# Editing a minibinder against a nuclear transport factor 2 family protein

The target is a nuclear transport factor 2 family protein from Actinomycetes.

Target sequence: MTGTPSTREIVETFTAARGRNDADSISALLAENVEWHPPYAVRPRPFVGRDRVVKALTGGTTGPILDVDSIKREILETVVDGDTGVVRQLMTATLHSGGEYRNEYCWVYHCADGQIVRLFEYGDSLATARAGFVPLRPGE

Starting binder sequence: SEKEEELEALEELEEKLYYMMVSIAYLMNKALEEDGNSELYKILEKIYDILHKQWMKVDEAIEKLQ

Backbone model:
């Protein structure tokens, strides 16, 4: 590749690298001061910085809840407008509790200079909470 | 520097508190499915709330040093 990759190339390559849990390939596509914004209810403060984001995305946030080796990610749809890419993604995994985790995520990426500078996570918040990423209280 | 060392220590603490909260939230939700009035659920809820409150204070301290 002789120039700056397109937004589509960046986000699809990144998604594939995540599917392989390939920390080096993930890291190479992230800006030094990248921000990952999980859903607000999960974490109102973004993860900031390449090393923190790589750690969080490669099992740091999921390992306590899921069998990381069971995770599968499938691109359902990619939409691009300029430097913004949106990837709809089906994730499945085995919960440590023994059940199945299934969530259709919508990832929004902002790119600059061939790298991702911000990524926003949206998904099924009920599935996220029931899996244990956010506590539920009585009456919820 | 002292400021840089304090910031690094706070960032490490923030990260550990966050991951503890994730683990406790999982246990809370599992206990809630059984019985939200159980002693187990009540203990887990208190632990989570303490961790969350401290996490917020650490997060605020990090913001002030940046």
């Amino acid at each position: 590749m002789t120039g700056t990759p397109s937004t589509r190339e960046i986000v699809e390559t990144f998604t594939a690298a995540r599917g392989r849990n390939d920390a080096d390939s993930i890291s190479a596509l992230l800006a030094e001061n990248v921000e990952w914004h999980p859903p607000y209810a999960v974490r109102p403060r973004p993860f900031v910085g390449r090393d923190r984001v790589v750690k969080a995305l490669t099992g740091g946030t999921t390992g306590p809840i899921l069998d990381v080796d069971s995770i599968k990610r499938e691109i359902l749809e990619t939409v691009v407008d300029g430097d913004t890419g949106v990837v709809r993604q089906l994730m499945t995994a085995t919960l440590h509790s023994g059940g199945e985790y299934r969530n259709e995520y919508c990832w929004v990426y902002h790119c600059a200079d061939g790298q991702i500078v911000r990524l926003f996570e949206y998904g099924d918040s009920l599935a996220t909470a029931r899996a244990g990423f956010v506590p539920l209280r009585p009456g919820e | 520097s002292e400021k840089e060392e304090e910031l690094e220590a706070l960032e490490e603490l923030e990260e550990k508190l966050y991951y503890m909260m994730v683990s406790i939230a999982y246990l809370m939700n599992k206990a809630l499915e059984e019985d939200g009035n159980s002693e187990l659920y009540k203990i887990l809820e208190k632990i989570y709330d303490i961790l969350h409150k401290q996490w917020m204070k650490v997060d605020e301290a990090i913001e002030k040093l940046q």

Every structure and outcome here comes from computation, not from an assay.

## Design 1: A25S

In silico, A25S should raise affinity for the target. Ala25, in the binder's first helix, rests against target Val134 and Pro135. Serine keeps both contacts and adds hydrogen bonds to the backbone of target Gly132 and Val134. A small hydroxyl probably suits this loop because it satisfies exposed backbone groups while needing little extra room. This design becomes the parent, on which the next edit is made.

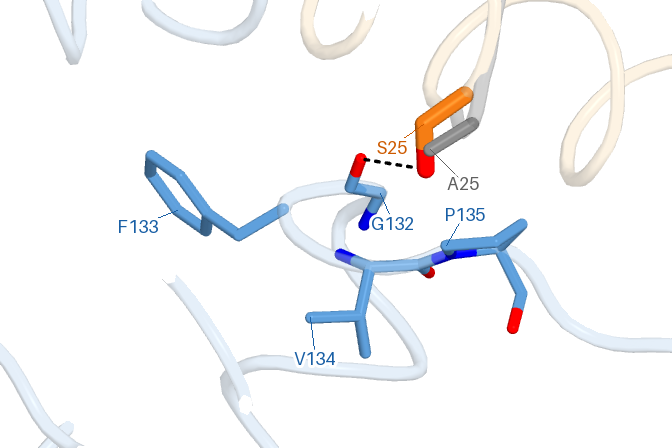
A25S beside target Gly132, Val134 and Pro135, with the old side chain gray, the new one orange and the target's residues blue. Each close-up shows one of several predicted models, with close polar atoms joined by dashes; the text goes by what most predictions agree on, which may be fewer bonds.

## Design 2: E63D

Under E63D, predicted binding to the target is better. Glu63, in the binder's second helix, forms a salt bridge with target Arg45, and the shorter aspartate does the same. Elsewhere, binder Glu45 settles against target Arg137. These small changes do not clearly explain the gain. The edit is carried forward.

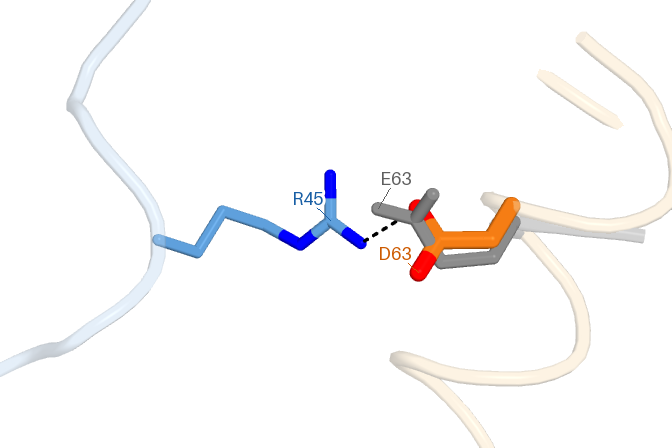
E63D beside target Arg45.

## Design 3: L32Y

What L32Y is expected to do to binding is weaken it. Leu32, in the binder's first helix, lies against target Leu136, Arg137 and Pro138, whereas tyrosine reaches only Pro138. Binder Tyr41 also loses its contact with that proline and its hydrogen bond to the backbone of target Leu136. The rigid ring seems to fit this loop less well than leucine and to disturb a neighbor. The parent stays.

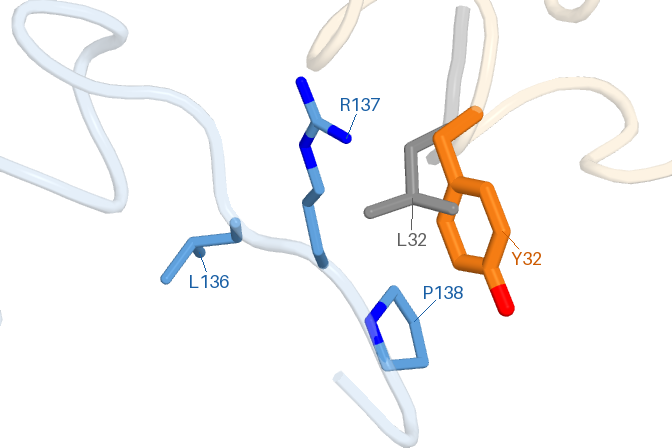
L32Y with target Leu136, Arg137 and Pro138.

## Design 4: Y26H

With Y26H, the modelled complex is likely about as tight as the parent's. Tyr26, in the binder's first helix, touches target Ile65 and shares a backbone-to-backbone hydrogen bond with target Gly132. Histidine keeps both and adds a hydrogen bond to the backbone of target Ala131. A smaller aromatic ring apparently serves here, though the extra bond brings no clear benefit. The parent keeps tyrosine.

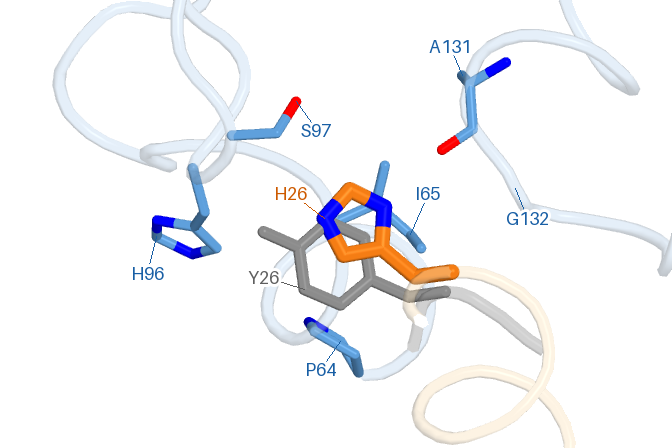
Y26H among target Ile65, His96, Ala131 and Gly132.

## Design 5: E14D+L32Y

In silico, E14D+L32Y should sharply lower affinity. Glu14, in the binder's first helix, pairs with target Arg43 and touches target Arg45; aspartate keeps only the salt bridge. Binder Tyr32 again reaches only target Pro138, and binder Tyr41 again loses its hold on that loop. Binder Lys16 also ends up near the like charge of target Lys55.

L32Y alone costs less on the same parent, so shortening the acid probably adds to the damage, at least in this pairing. Neither edit is kept.

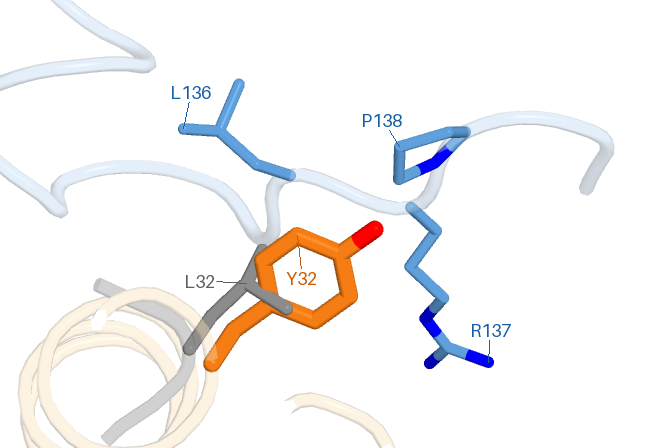
L32Y next to target Leu136, Arg137 and Pro138.

## Design 6: D59G

Under D59G, computed binding is essentially unaffected. Asp59, in the binder's second helix, holds target Arg45 through a salt bridge and a backbone hydrogen bond, and glycine retains only the latter. Meanwhile, binder Glu15 gains a salt bridge with target Lys55. That may compensate, or the lost bridge may be dispensable because binder Asp63 pairs with the same arginine. The parent is unchanged.

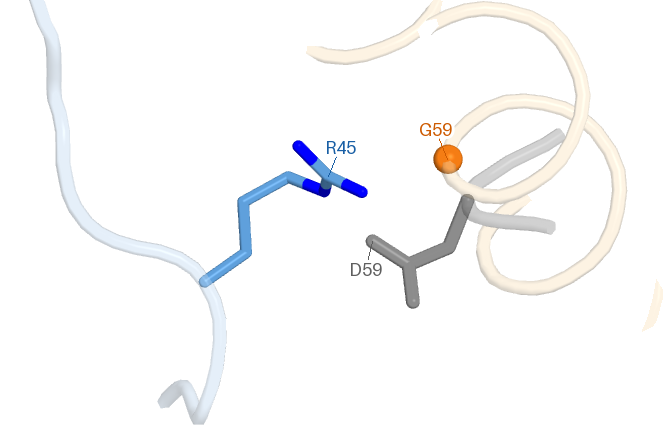
D59G beside target Arg45.

## Design 7: E15D+Y18F

The predicted effect of E15D+Y18F is to strengthen binding. Both positions lie in the binder's first helix. Glu15 pairs only with target Arg52, while aspartate bridges target Arg43 and Arg52 and touches target Phe47. At binder position 18, phenylalanine keeps tyrosine's contacts with target Arg43 and Phe47 and adds target Val42.

The shorter acid may sit better between the arginines, and a ring without a hydroxyl may better suit the nonpolar patch, but their contributions cannot be separated. Both edits enter the parent.

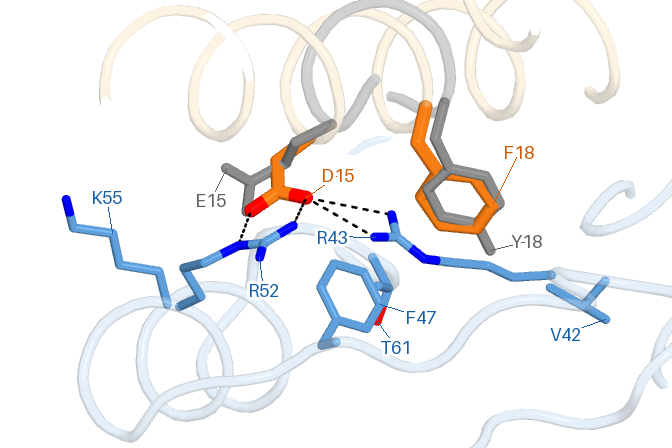
E15D+Y18F with target Val42, Arg43, Phe47 and Arg52.

## Design 8: Y19F+E33Y

The modelled complex bearing Y19F+E33Y is likely no tighter or looser than the parent's. In the binder's first helix, Phe19 keeps tyrosine's contacts with target Phe47, Gly60 and Thr61 and adds target Ala56. Binder Glu33 has no lasting partner, whereas Tyr33 touches target Leu136 and hydrogen-bonds to its backbone.

However, binder Tyr41 loses its own bond to that backbone, and binder Met28 and Leu32 lose some packing on the same loop. Gains and losses plausibly cancel. Neither edit is carried forward.

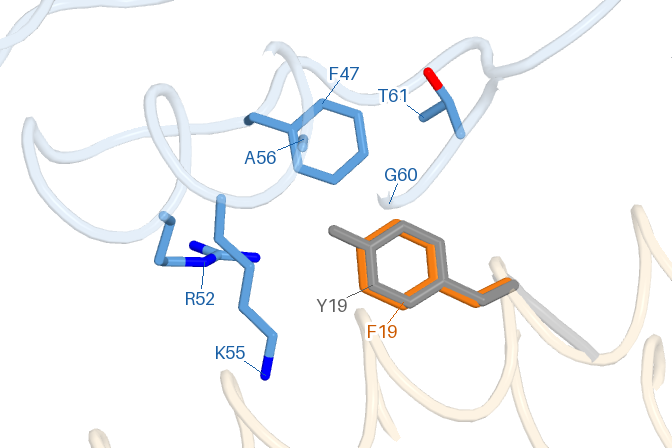
Y19F among target Phe47, Ala56, Gly60 and Thr61.

## Design 9: S25Y

In silico, S25Y should greatly lower affinity. Binder Ser25 sits against target Pro135 and hydrogen-bonds to the backbone of target Gly132 and Val134. With tyrosine, the binder cannot be placed reliably, so there are no new contacts to interpret. Since alanine and serine both fit, the likely problem is too much bulk close to the loop. Serine stays.

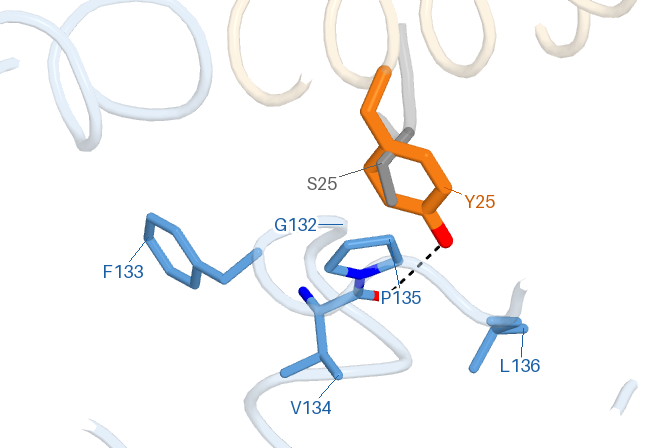
S25Y with the target loop from Gly132 to Leu136.

## Design 10: E8K+V22L

Under E8K+V22L, predicted binding is better. Val22, in the binder's first helix, touches target Pro64 and Ile65, and the longer leucine also reaches target Thr61 and Phe133. Nearby, binder Tyr26 gains contact with target His96 and loses its backbone bond to target Gly132.

Binder position 8 has no consistent partner as either glutamate or lysine. Fuller packing of a largely nonpolar patch is thus the more visible explanation, though an indirect effect of the charge reversal remains possible. Both edits join the parent.

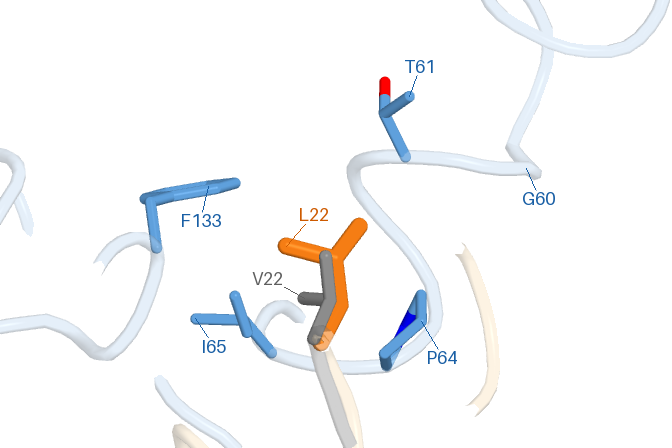
V22L among target Thr61, Pro64, Ile65 and Phe133.

## Design 11: L22V+Y26I

With L22V+Y26I, the modelled complex is likely far looser than the parent's. Valine at binder position 22 gives up target Thr61 and Phe133. Binder Tyr26 lies against target Ile65 and His96 and hydrogen-bonds to the backbone of target Ser97, whereas isoleucine only grazes target Ala131 and Gly132.

The binder shifts, and its Asp15 loses target Arg43 and Phe47. Shrinking two side chains on neighboring helical turns may unseat the helix, but this design cannot apportion the loss. Both edits are dropped.

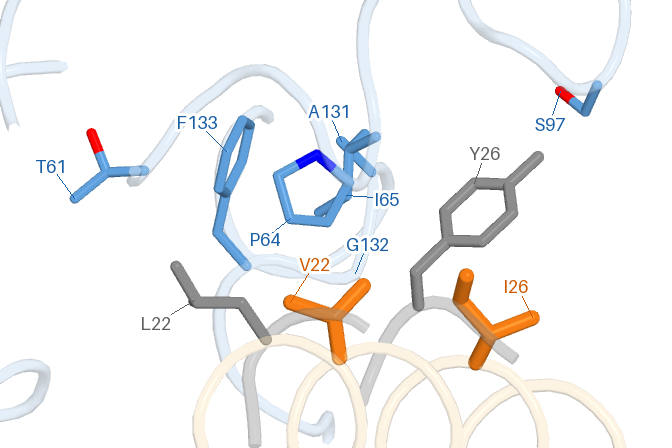
L22V+Y26I with target Thr61, Pro64, Ile65, Ser97 and Phe133.

## Design 12: D15E+K30R

D15E+K30R is expected to leave binding about as it is. Binder Asp15 engages target Arg43, Arg52 and Phe47, while glutamate merely brushes Arg52. Farther along the first helix, binder Lys30 has only a glancing contact with target Ser97, but arginine hydrogen-bonds to the backbone of target Arg130 and Ala131. A gain at one site may offset a loss at the other, or both effects may be small. The parent stands.

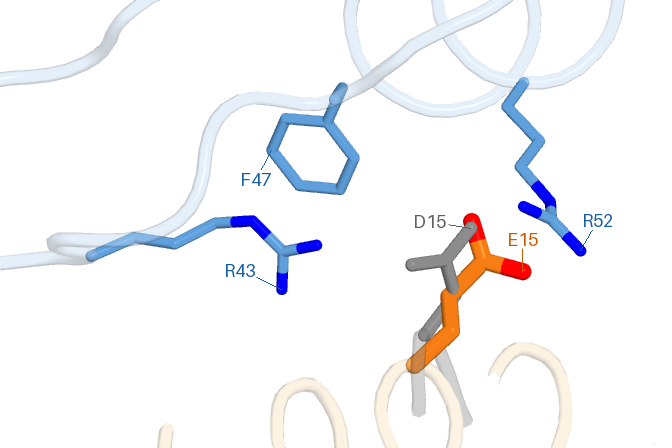
D15E beside target Arg43, Phe47 and Arg52.

## Design 13: D49E

In silico, D49E should not appreciably alter affinity. Asp49, in the binder's second helix, forms a salt bridge with target Arg137, and glutamate preserves it. The flexible arginine can presumably accommodate either length of acid. The parent keeps aspartate.

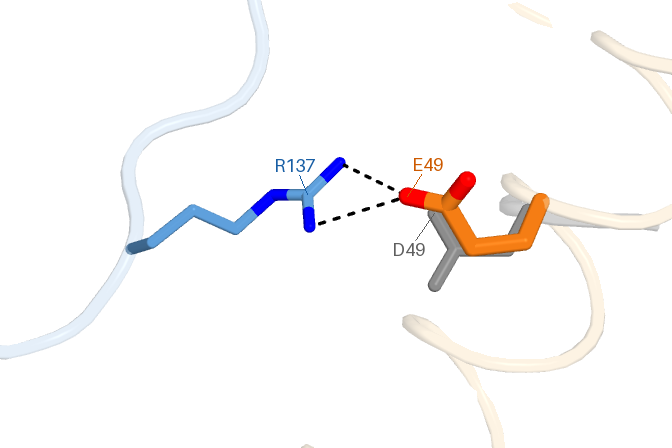
D49E beside target Arg137.

## Design 14: Y26I

Under Y26I, computed binding is much worse. Isoleucine at binder position 26 keeps target Ile65 and adds target Pro64, but it loses tyrosine's contact with target His96 and the bond to target Ser97. Binder Asn29 also loses packing against target Gly132 and Pro135.

So this edit is costly even with binder Leu22 in place. Since histidine is tolerated on an earlier parent, the position probably favors a flat ring with a polar group over a branched aliphatic side chain. Tyrosine stays.

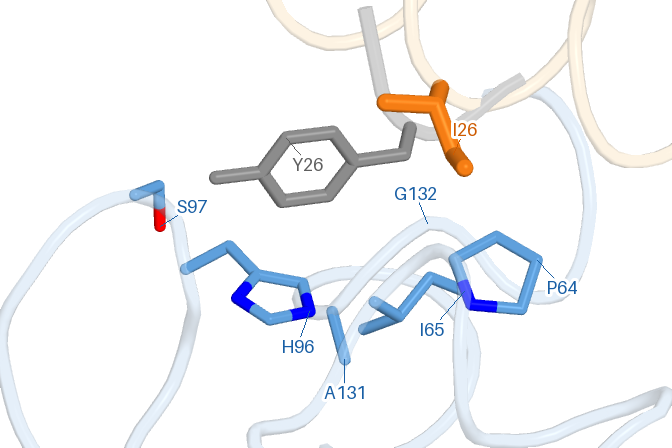
Y26I among target Pro64, Ile65, His96 and Ser97.

## Design 15: N29D+L32V

What N29D+L32V is predicted to do to binding is weaken it. Asn29, in the binder's first helix, hydrogen-bonds to the backbone of target Ala129, Val134 and Leu136. Aspartate keeps the packing but only the bond to Leu136, probably because a carboxylate cannot donate hydrogen bonds to backbone carbonyls as an amide can.

At binder position 32, the shorter valine loses target Leu136 and Arg137 and retains only Pro138. Either edit could account for the decline, and neither is kept.

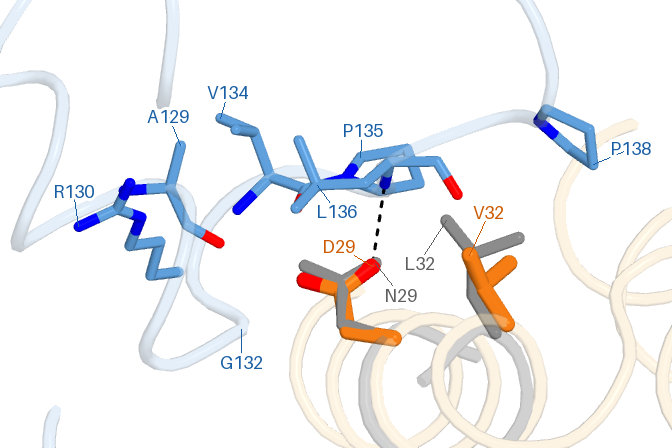
N29D+L32V with target Ala129, Val134, Leu136 and Pro138.

## Design 16: F18L+S23W

The modelled complex bearing F18L+S23W is likely much looser than the parent's. Binder Phe18 spans target Val42, Arg43 and Phe47, whereas leucine reaches only Phe47. At binder position 23, also in the first helix, serine and tryptophan alike only skim target Pro64, so the added bulk buys no real packing. Losing the broad ring at position 18 is a plausible cause, although the tryptophan may contribute. The parent is retained.

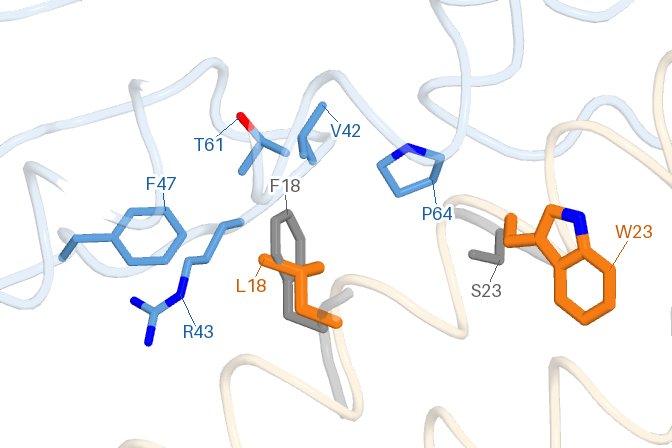
F18L+S23W with target Val42, Arg43, Phe47 and Pro64.

## Design 17: D15E+E45K

In silico, D15E+E45K should lower affinity by a wide margin. Glutamate at binder position 15 keeps the bridge to target Arg52 and gains one to target Lys55, but loses target Arg43 and Phe47. In the binder's second helix, Glu45 lies against target Arg137 in a salt bridge, and lysine puts a positive charge there instead.

Repulsion is the likelier cause, since D15E is tolerated alongside K30R, but neither edit is tested alone. Neither is carried forward.

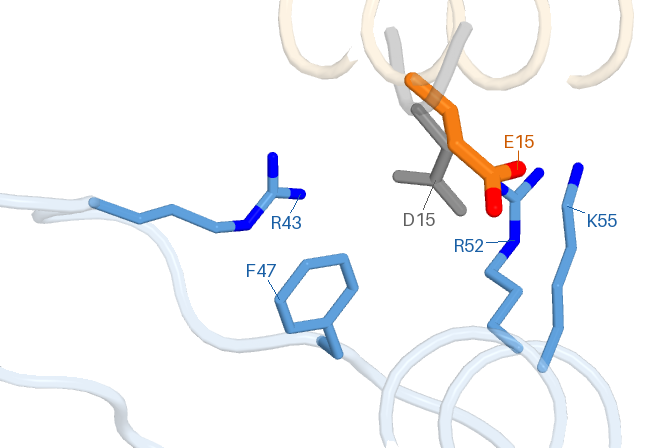
D15E among target Arg43, Phe47, Arg52 and Lys55.

## The final design

The best design overall is design 10, which carries E8K+E15D+Y18F+V22L+A25S+E63D. It is predicted to bind far better than the starting binder, and its interface is modelled with confidence.

Final binder sequence: SEKEEELKALEELEDKLFYMMLSISYLMNKALEEDGNSELYKILEKIYDILHKQWMKVDEAIDKLQ

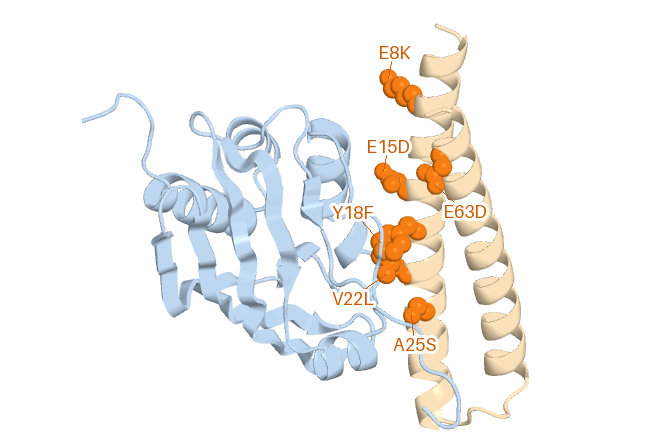
The whole final complex, with the target pale blue, the binder pale orange and the side chains that differ from the start as orange spheres.

## What this target wants from a binder

The predictions favor a first helix that lays aromatic and nonpolar side chains across the site. Binder Phe18 covers target Val42, Arg43 and Phe47, binder Leu22 reaches from target Thr61 to Phe133, and binder Leu32 follows the target loop from Leu136 to Pro138. Binder position 26 favors a polar ring, tyrosine or possibly histidine. Support for Phe18 and Leu22 comes only from paired edits.

Against the target backbone from Ala129 to Leu136, they favor compact hydrogen-bond donors: serine at binder position 25 and, less certainly, asparagine at 29.

They also favor acids facing the target's arginines. Binder Glu14 and Asp15 meet target Arg43 and Arg52, binder Asp63 meets target Arg45, and binder Glu45 meets target Arg137. Binder position 49 accepts either acid, and 59 can do without one.

On the binder, the predictions argue against tyrosine at 25 or 32 and isoleucine at 26. Paired edits also cast doubt on a positive charge at 45, aspartate at 14 or 29, leucine at 18, tryptophan at 23 and valine at 32.